Engineer: What stands out at this site is a proline on the target, set at the start of a helix with an aspartate just before it and an asparagine just after. The target is the Nu1 subunit of a phage terminase, from Roseobacteraceae, a DNA packaging protein; the chain shown may be one domain of it. The structures and the effects on binding discussed here are all computed by a model, and none has been measured.

Target sequence: MEEIARLLKLTPRRVQQLAEEGVIPKSARGKYKITEAVQGYIGYLQTKVQAPQGESKNALNEARVRKTVAEAEIAEMEAAKMRGDLVDADEMREALGVVVSEIRANLLRNVPTRIASRAKSERKESAIKAIAKDEISLSLRRLSETDPNDLVGVS

Starting binder, a minibinder of 64 residues: MEDFELPFDPEALRGLTPREALRAAHDFTIYNLLALVDGEYTPEEVRRRLRALRRAMFAYRPRR

Structure prediction before any mutation:
């Protein structure tokens, strides 16, 4: 809630009010998905500023609409940084780091030993290179069959 | 954009769950490493592709 209130430049109480009005959807345990909250609030703001108006007042309303749209776009940009995607993106960045580390560990765990075992009876550099390429490729293909979500527990 | 300037379609993450997105990133990373080993991609090309993946996953910002 505090992240959403800060992102939207609203008090936490105001965020709760909007959630009670159905503008901002609540997720389980009263938590909010940032993307849904931003989209709900943008929609709410758009309905507030689109009332028909006279023509000279129209110029002032256009300026207000442009300001409101710009503020909503800034909030959407901040939501993109923090959105369920950015909250998920930070988790996903950490998860990608785990995936990369697992790839490295898998390649280092057995591949050098398997290359050495197969290559010790070879005399040609080209045959040794082929063995190394084969063992590395086999390890990567086997790793591609692993579900990375099992590695990091992402639901 | 036709496709090949970005290692995967930037729209590919749109609508995916976190689990699906991580799986796509994992598969893409391994695919590029296999292509590197096979000589299909140069190291510079793989680096560019994986850098684009990282941008799509990390602090992807609205257009600058």
């Amino acid at each position: 809630m505090e992240e959403i209130a800060r992102l939207l430049k609203l008090t936490p109480r105001r965020v709760q009010q909007l959630a009670e009005e159905g503008v901002i959807p609540k997720s389980a345990r009263g938590k909010y998905k940032i993307t849904e909250a931003v989209q709900g609030y943008i929609g709410y703001l758009q309905t507030k500023v689109q009332a028909p108006q006279g023509e000279s007042k129209n110029a002032l309303n256009e300026a207000r609409v442009r300001k409101t749209v710009a503020e909503a776009e800034i909030a959407e940009m901040e939501a993109a940084k923090m959105r369920g995607d950015l909250v998920d993106a930070d988790e996903m960045r950490e998860a990608l780091g785990v995936v990369v580390s697992e790839i490295r560990a898998n390649l280092l765990r057995n591949v050098p030993t398997r290359i050495a075992s197969r290559a010790k009876s070879e005399r040609k550099e080209s045959a040794i290179k082929a063995i190394a390429k084969d063992e590395i490729s086999l390890s990567l293909r086997r790793l591609s069959e692993t579900d990375p979500n099992d590695l990091v527990g992402v639901s | 954009m036709e496709d090949f300037e970005l290692p995967f379609d930037p729209e590919a993450l749109r609508g995916l769950t976190p689990r699906e997105a991580l799986r796509a990133a994992h598969d893409f990373t391994i695919y590029n490493l296999l292509a590197l080993v096979d000589g299909e991609y140069t190291p510079e090309e793989v680096r560019r592709r994986l850098r684009a993946l990282r941008r799509a996953m990390f602090a992807y910002r609205p257009r600058r």

How does the starting design sit around that proline?

Analyst: The proline is P148 on the target, and the binder's first helix lies across it. L22, R23 and H26 of the binder all rest against P148, with L22 also reaching the target's A95, N149 and V152. Next to them, binder R19 pairs its positive charge with the target's D147. Further along the same helix, I30, L33 and L34 cover a greasy stretch around the target's I103 and L140, and V37 lies against K133. The binder's second helix adds M57 on the target's M92 and F58 on R93. That is the first parent, and each variant is compared with the parent of its moment.

Engineer: Start with T29F, midway along the binder's first helix. Predict the consequence for target engagement.

Analyst: Probably no change in engagement, so the parent stays. T29 only grazes the target's L96 and I103. F29 makes fuller contact, with V100 and I103. The added aromatic surface does meet nonpolar residues, but the prediction shows no benefit from it, and the contacts don't say why.

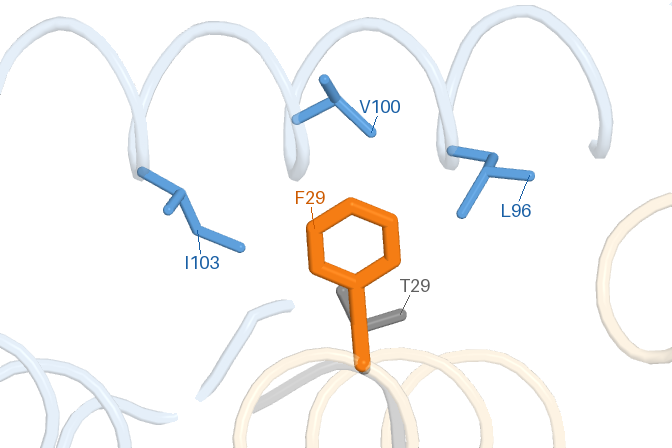
Close-up of T29F, with the old side chain in gray, the new one in orange and the target's L96, V100 and I103 in blue. The close-ups each come from a single predicted structure, whose polar contacts are dashed; a bond that most other predictions lack is treated as absent in the text.

Engineer: Next is R23H, on the same helix, at one of the residues beside the proline. Does it weaken or strengthen binding to the target?

Analyst: Neither; it's predicted to hold steady, and the parent is kept. R23 lies against the target's P148, and H23 does the same. Elsewhere, binder T29 picks up I103 and binder M57 picks up L96. The likely reason for the even result is that histidine can still cover the proline, though it is smaller than arginine.

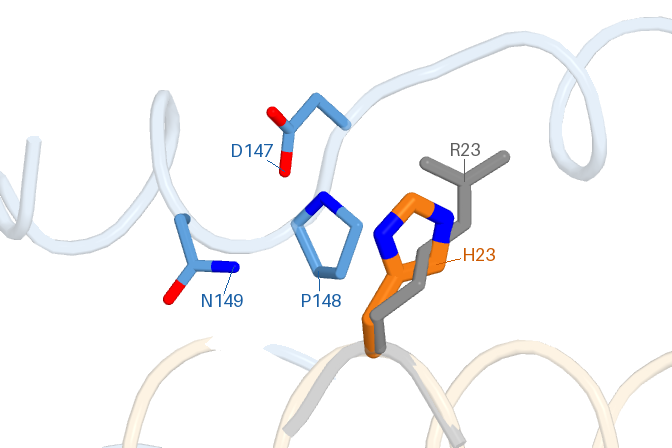
Close-up of R23H, the old binder laid onto the new pose, with the target's D147, P148 and N149.

Engineer: Now the second helix, with F58Q. Any binding penalty?

Analyst: None expected, and no bonus either, so the parent carries on unchanged. F58 rests on the target's R93, while Q58 has only slight contact with A89 and R93. Other binder residues gain: T29 meets I103, V37 meets I136, and D38 forms a salt bridge with K133. Those gains may offset the lost aromatic contact.

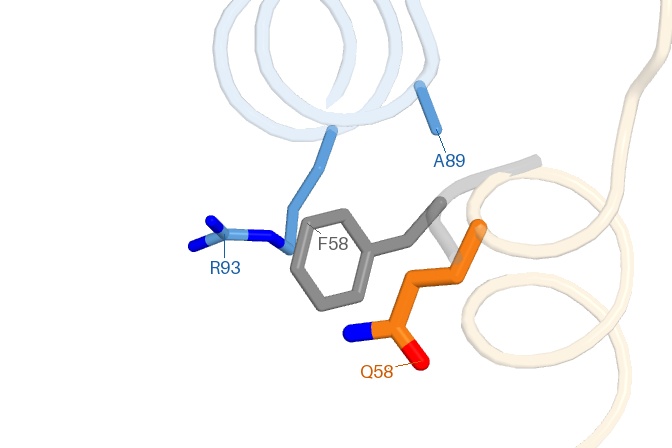
Close-up of F58Q, the old binder laid onto the new pose, with the target's A89 and R93.

Engineer: R19E reverses the charge near the start of the first helix. Which better describes this variant: a stronger binder than the parent, or a weaker one?

Analyst: Neither; the two are predicted to bind equivalently, and the parent stays. R19 has a salt bridge with the target's D147, a side-chain hydrogen bond to the backbone of V154, and contact with N149 and S155. E19 gives up the salt bridge and the V154 bond but keeps its place against N149, including the hydrogen bond from its own backbone. At the far end of the binder, R61 gains a salt bridge with D85 and M57 gains L96. The new charge pair may make up for the lost one.

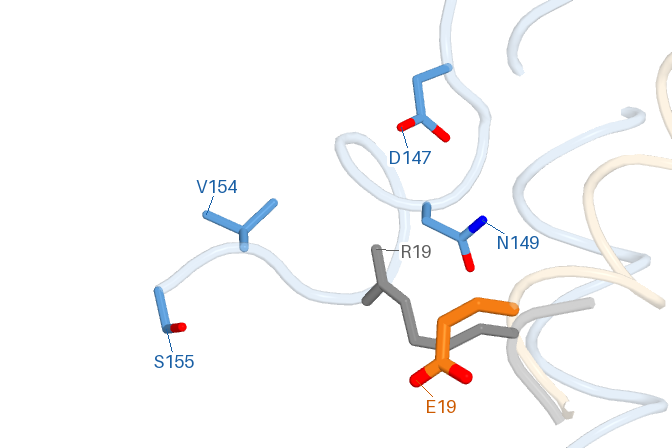
Close-up of R19E, with the target's D147, N149, V154 and S155.

Engineer: P18Y is one residue earlier on that helix. Predict the consequence for target engagement.

Analyst: Probably stronger engagement, so P18Y is carried forward and becomes part of the parent. P18 has only marginal contact with the target's M92. Y18 lies against V87, M92 and A95, and the whole binder shifts its pose. With the shift, T29 reaches I103, F58 reaches M92, and the backbones of binder P62 and target V87 hydrogen bond. A large aromatic ring suits this nonpolar patch, which probably accounts for part of the gain; the shift may account for the rest.

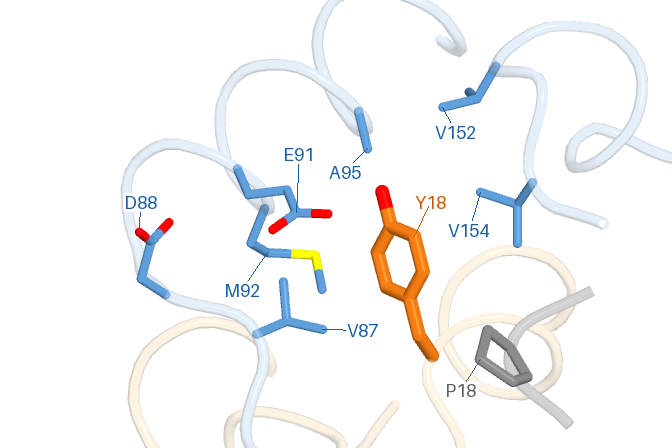
Close-up of P18Y, with the target's V87, D88, E91, M92, A95, V152 and V154.

Engineer: On the new parent, take L22W, in the middle of the contact with the proline. Does it weaken or strengthen binding to the target?

Analyst: It weakens it, by a large margin in the prediction, and the parent stays. L22 sits among the target's A95, V99, P148, N149 and V152. With W22 the model no longer settles on a reliable placement for the binder, so there are no new contacts to read. Tryptophan is probably too big for a space that leucine already fills.

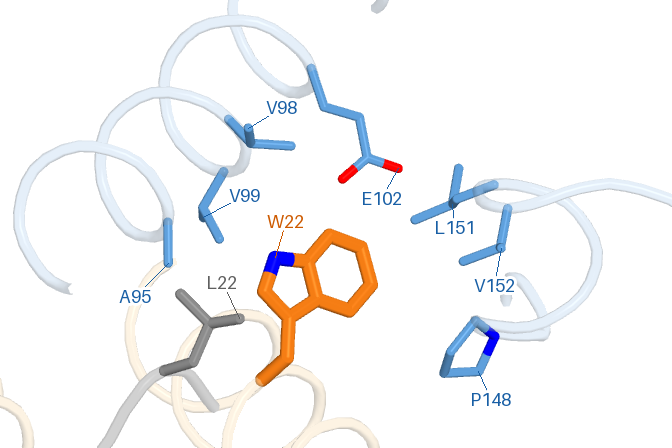
Close-up of L22W, with the target's A95, V98, V99, E102, P148, L151 and V152.

Engineer: R64Y changes the very last residue, in the loop that ends the binder. Any binding penalty?

Analyst: None predicted, and no bonus either; the parent is unchanged. R64 has a salt bridge with the target's E91 and a backbone-to-backbone hydrogen bond with D85. Y64 keeps the backbone bond, replaces the salt bridge with a hydrogen bond to E91, and spreads over D85, L86 and V87. Broader contact may compensate for the lost charge pair.

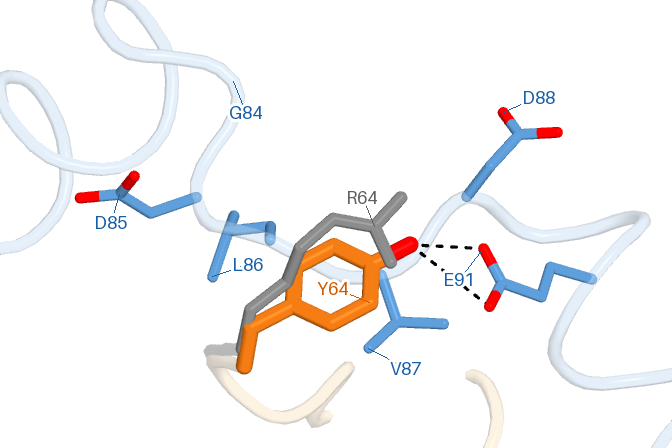
Close-up of R64Y, with the target's G84, D85, L86, V87, D88 and E91.

Engineer: R61V is in the same closing loop. Is this variant better described as a stronger binder than the parent, or a weaker one?

Analyst: Neither; it is modelled as binding equivalently, and the parent holds. R61 leans on the target's A89, and V61 leans on L86 instead. One modest contact replaces another, which fits an even result.

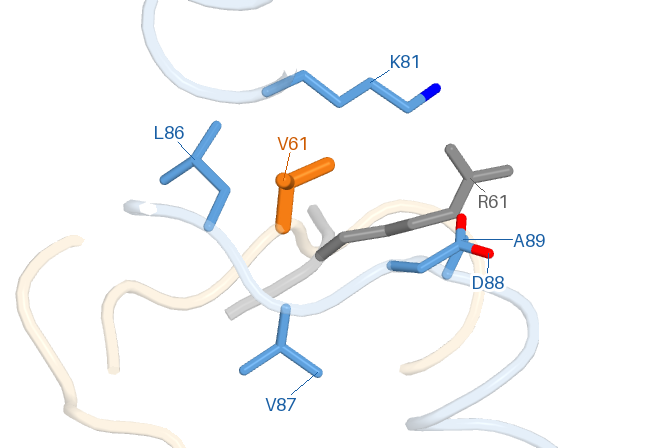
Close-up of R61V, with the target's K81, L86, V87, D88 and A89.

Engineer: Same position, but keeping the positive charge: R61K. Predict the consequence for target engagement.

Analyst: Probably no change in engagement, and the parent stays again. The contact with the target's A89 goes, and K61 only brushes L86 and V87. In this parent, R61 has a single listed contact, so there is probably little to lose.

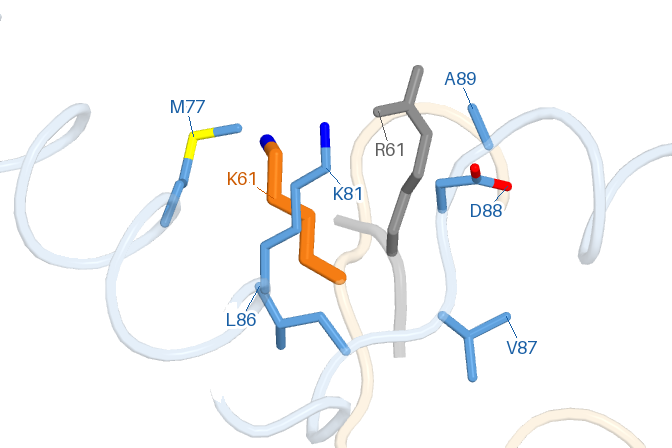
Close-up of R61K, with the target's M77, K81, L86, V87, D88 and A89.

Engineer: Back to position 22, this time with a smaller, more polar residue: L22T. Does it weaken or strengthen binding to the target?

Analyst: Neither; it's predicted to be steady, and the parent is kept. L22 touches the target's A95, V99, P148, N149 and V152, while T22 keeps only P148 and N149. The binder also loses the R19 salt bridge with D147 and F58's contact with M92, but gains I30 on I103 and R54 on L96. On paper more is lost than gained, so the contacts don't fully explain the even result.

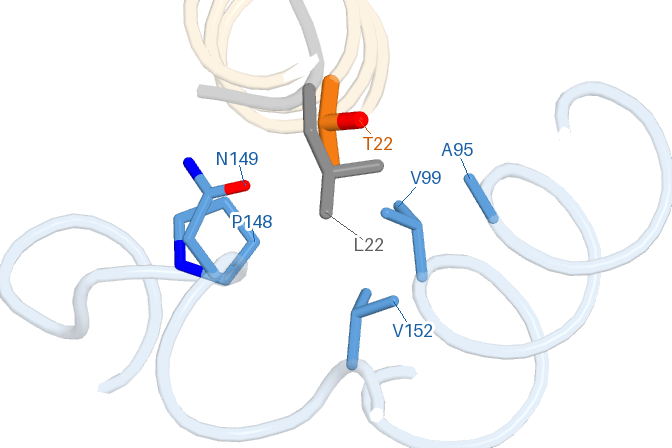
Close-up of L22T, with the target's A95, V99, P148, N149 and V152.

Engineer: R19W puts a large aromatic where the arginine is. Any binding penalty?

Analyst: Yes, a penalty is predicted, and the parent stays. R19 has its salt bridge with the target's D147 and rests on N149. W19 drops the salt bridge, keeps N149 along with its own backbone's hydrogen bond there, and adds V154. Losing the salt bridge can't be the whole story, because R19E lost it too and came out even, though on the earlier parent. Tryptophan's bulk may be part of the cost.

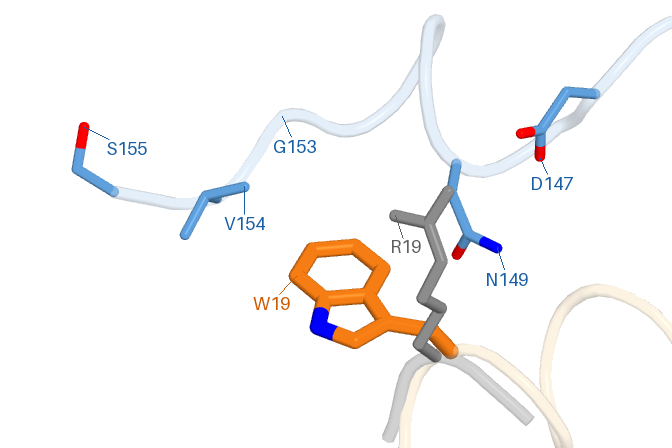
Close-up of R19W, with the target's D147, N149, G153, V154 and S155.

Engineer: D38S is at the far end of the first helix. Which better describes the variant: a stronger binder than the parent, or a weaker one?

Analyst: Neither; the prediction has it binding equivalently, and the parent stays. D38 is only loosely in touch with the target's K133 and R141, and S38 has no lasting contact with the target at all. A negative charge ought to suit those two basic residues, but here it is probably too loosely engaged to matter.

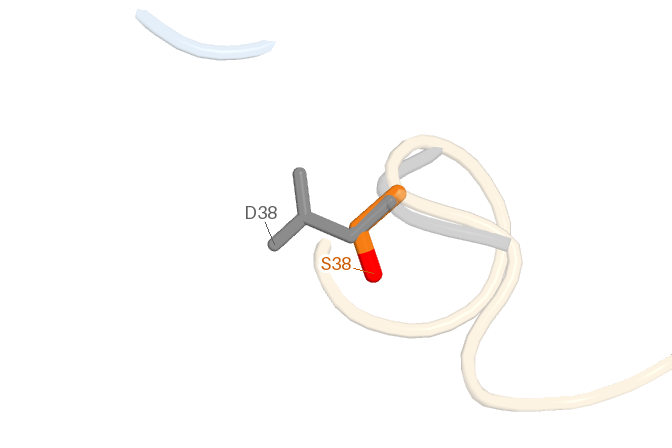
Close-up of D38S, the old binder laid onto the new pose, with no target residue close enough to be drawn.

Engineer: H26Y is one turn along from L22 on the first helix. Predict the consequence for target engagement.

Analyst: Probably stronger engagement, so H26Y joins P18Y in the parent. H26 rests on the target's V99, S144 and P148. Y26 keeps V99 and P148, adds I103 and L143, and its side chain hydrogen bonds to the backbone of L143. Elsewhere, F58 gains A89 and R61 gains a hydrogen bond to the backbone of V87, while L22 loses A95 and T29 loses I103. Tyrosine's larger ring probably suits this mostly nonpolar surface better than histidine does.

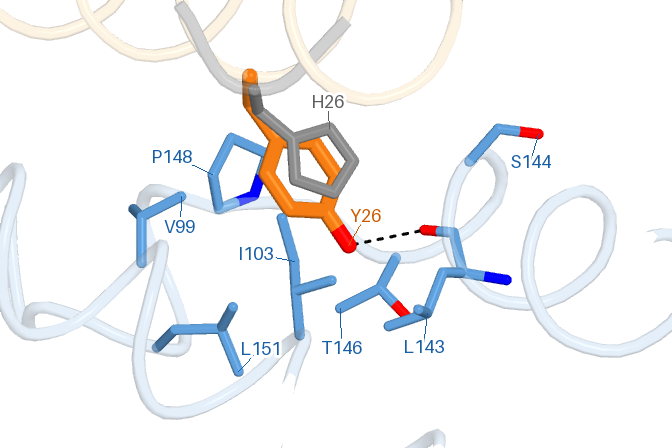
Close-up of H26Y, with the target's V99, I103, L143, S144, T146, P148 and L151.

Engineer: Y18K returns to position 18 and trades the aromatic for a positive charge, with acidic target residues nearby. Does it weaken or strengthen binding to the target?

Analyst: It weakens it, in the prediction, and the parent keeps Y18. Y18 covers the target's V87, A95 and V154. K18 does find the acids, forming salt bridges with D88 and E91 and touching M92. Other contacts reshuffle: L22 gains A95 but loses V152, I30 trades L143 for I103, Y60 gains M92, and F58 loses A89. The new charge pairs probably don't repay the nonpolar contact given up.

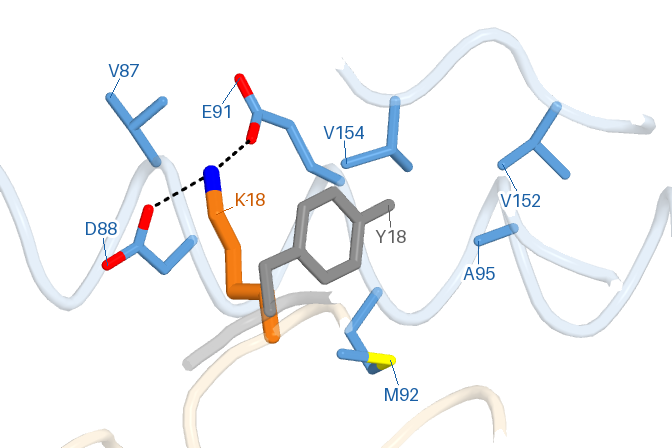
Close-up of Y18K, with the target's V87, D88, E91, M92, A95, V152 and V154.

Engineer: R61N goes back to the closing loop, now on the parent with both tyrosines. Any binding penalty?

Analyst: Yes, a penalty is expected, and the parent stays. In this parent, R61's side chain hydrogen bonds to the backbone of the target's V87 and lies on M92. N61 holds on to nothing. F58 also loses A89 and M92, and P62 loses its backbone bond with V87, against small gains by V37 on I136 and Y60 on M92. Asparagine is probably too short to replace arginine here. R61V and R61K came out even, but on a parent where R61 had no such bond to lose.

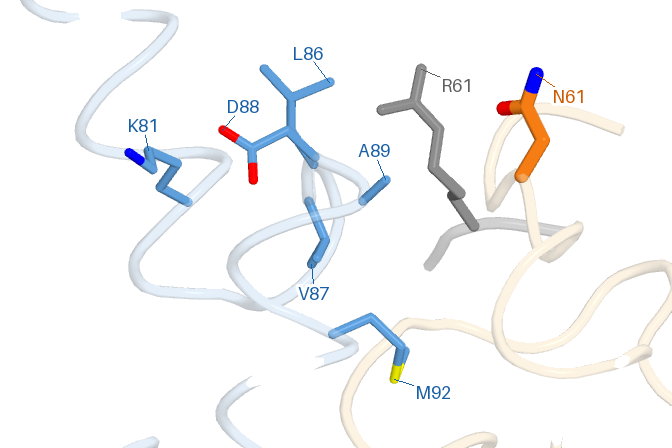
Close-up of R61N, with the target's K81, L86, V87, D88, A89 and M92.

Engineer: R23S shortens the arginine beside the proline. Is it better described as a stronger binder than the parent, or a weaker one?

Analyst: Neither; the model expects equivalent binding, and the parent is unchanged. R23 hydrogen bonds to the backbone of the target's S144 and T146 and covers P148. S23 has just a hydrogen bond to N149, and I30 trades L143 for I103. Serine's small polar side chain finds one partner in place of several, and that seems to be enough, much as histidine was at this position.

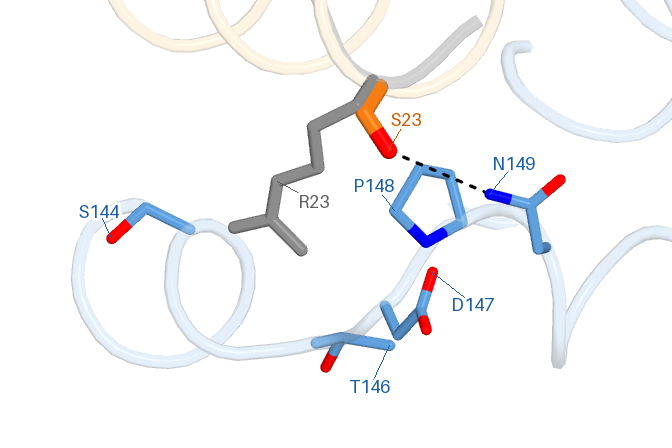
Close-up of R23S, with the target's S144, T146, D147, P148 and N149.

Engineer: F58L is on the second helix, where glutamine was tried earlier. Predict the consequence for target engagement.

Analyst: Probably stronger engagement, and F58L goes into the parent. F58 touches the target's A89, M92 and R93, while L58 keeps M92 and R93 and lets A89 go. I30 swaps L143 for I103, and V37 gains I136. Leucine stays nonpolar against M92, but the listed contacts don't clearly explain why it should beat phenylalanine.

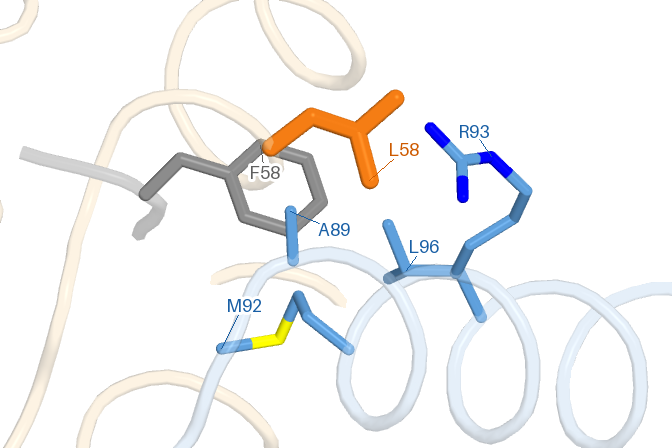
Close-up of F58L, with the target's A89, M92, R93 and L96.

Engineer: Which design is the overall best, and how does it compare with the start?

Analyst: It is this last parent, P18Y+H26Y+F58L, predicted to bind far better than the starting design, with a confidently modelled interface.

Final design: MEDFELPFDPEALRGLTYREALRAAYDFTIYNLLALVDGEYTPEEVRRRLRALRRAMLAYRPRR

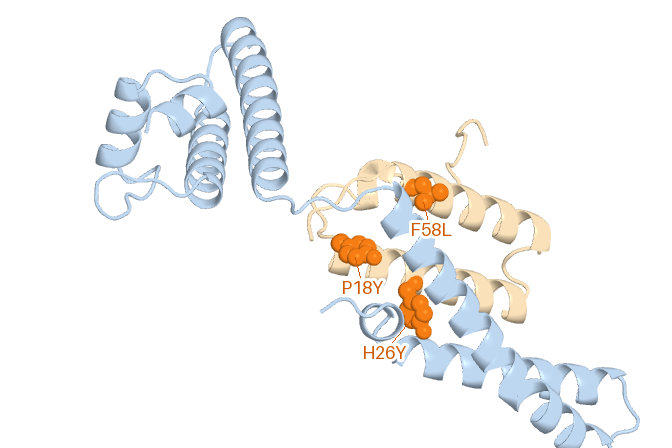
The whole final complex, target in pale blue and binder in pale orange, with the side chains that differ from the start as orange spheres.

Engineer: So what does this target want from a binder?

Analyst: The predictions favor a first helix that lays nonpolar and aromatic side chains along the groove beside P148. Position 18 wants an aromatic over the target's V87, M92 and A95; tyrosine is favored over both proline and lysine, even though lysine finds acidic partners. Position 26 also favors tyrosine, which combines broad contact with a hydrogen bond to the backbone of L143. Position 22 has a size limit: leucine fits and threonine is tolerated, but tryptophan is predicted to upset the whole pose.

At position 19, arginine pairs with D147. Glutamate is tolerated on the starting parent, so the charge pair looks helpful rather than essential, while tryptophan is best avoided. Position 23 is forgiving, taking histidine or serine without a predicted loss, and T29F and D38S make no difference either.

On the second helix, position 58 favors leucine against M92 and R93. Glutamine came out even with phenylalanine there, but on the starting parent. In the closing loop, arginine at 61 is worth keeping once it bonds to V87's backbone; asparagine is the swap to avoid, and valine and lysine are untested in that setting. At position 64, tyrosine does as well as arginine. Binder I30, L33, L34 and V37 cover the rest of the nonpolar surface in the final model, but no swap tests them, so their worth remains an inference from contacts alone.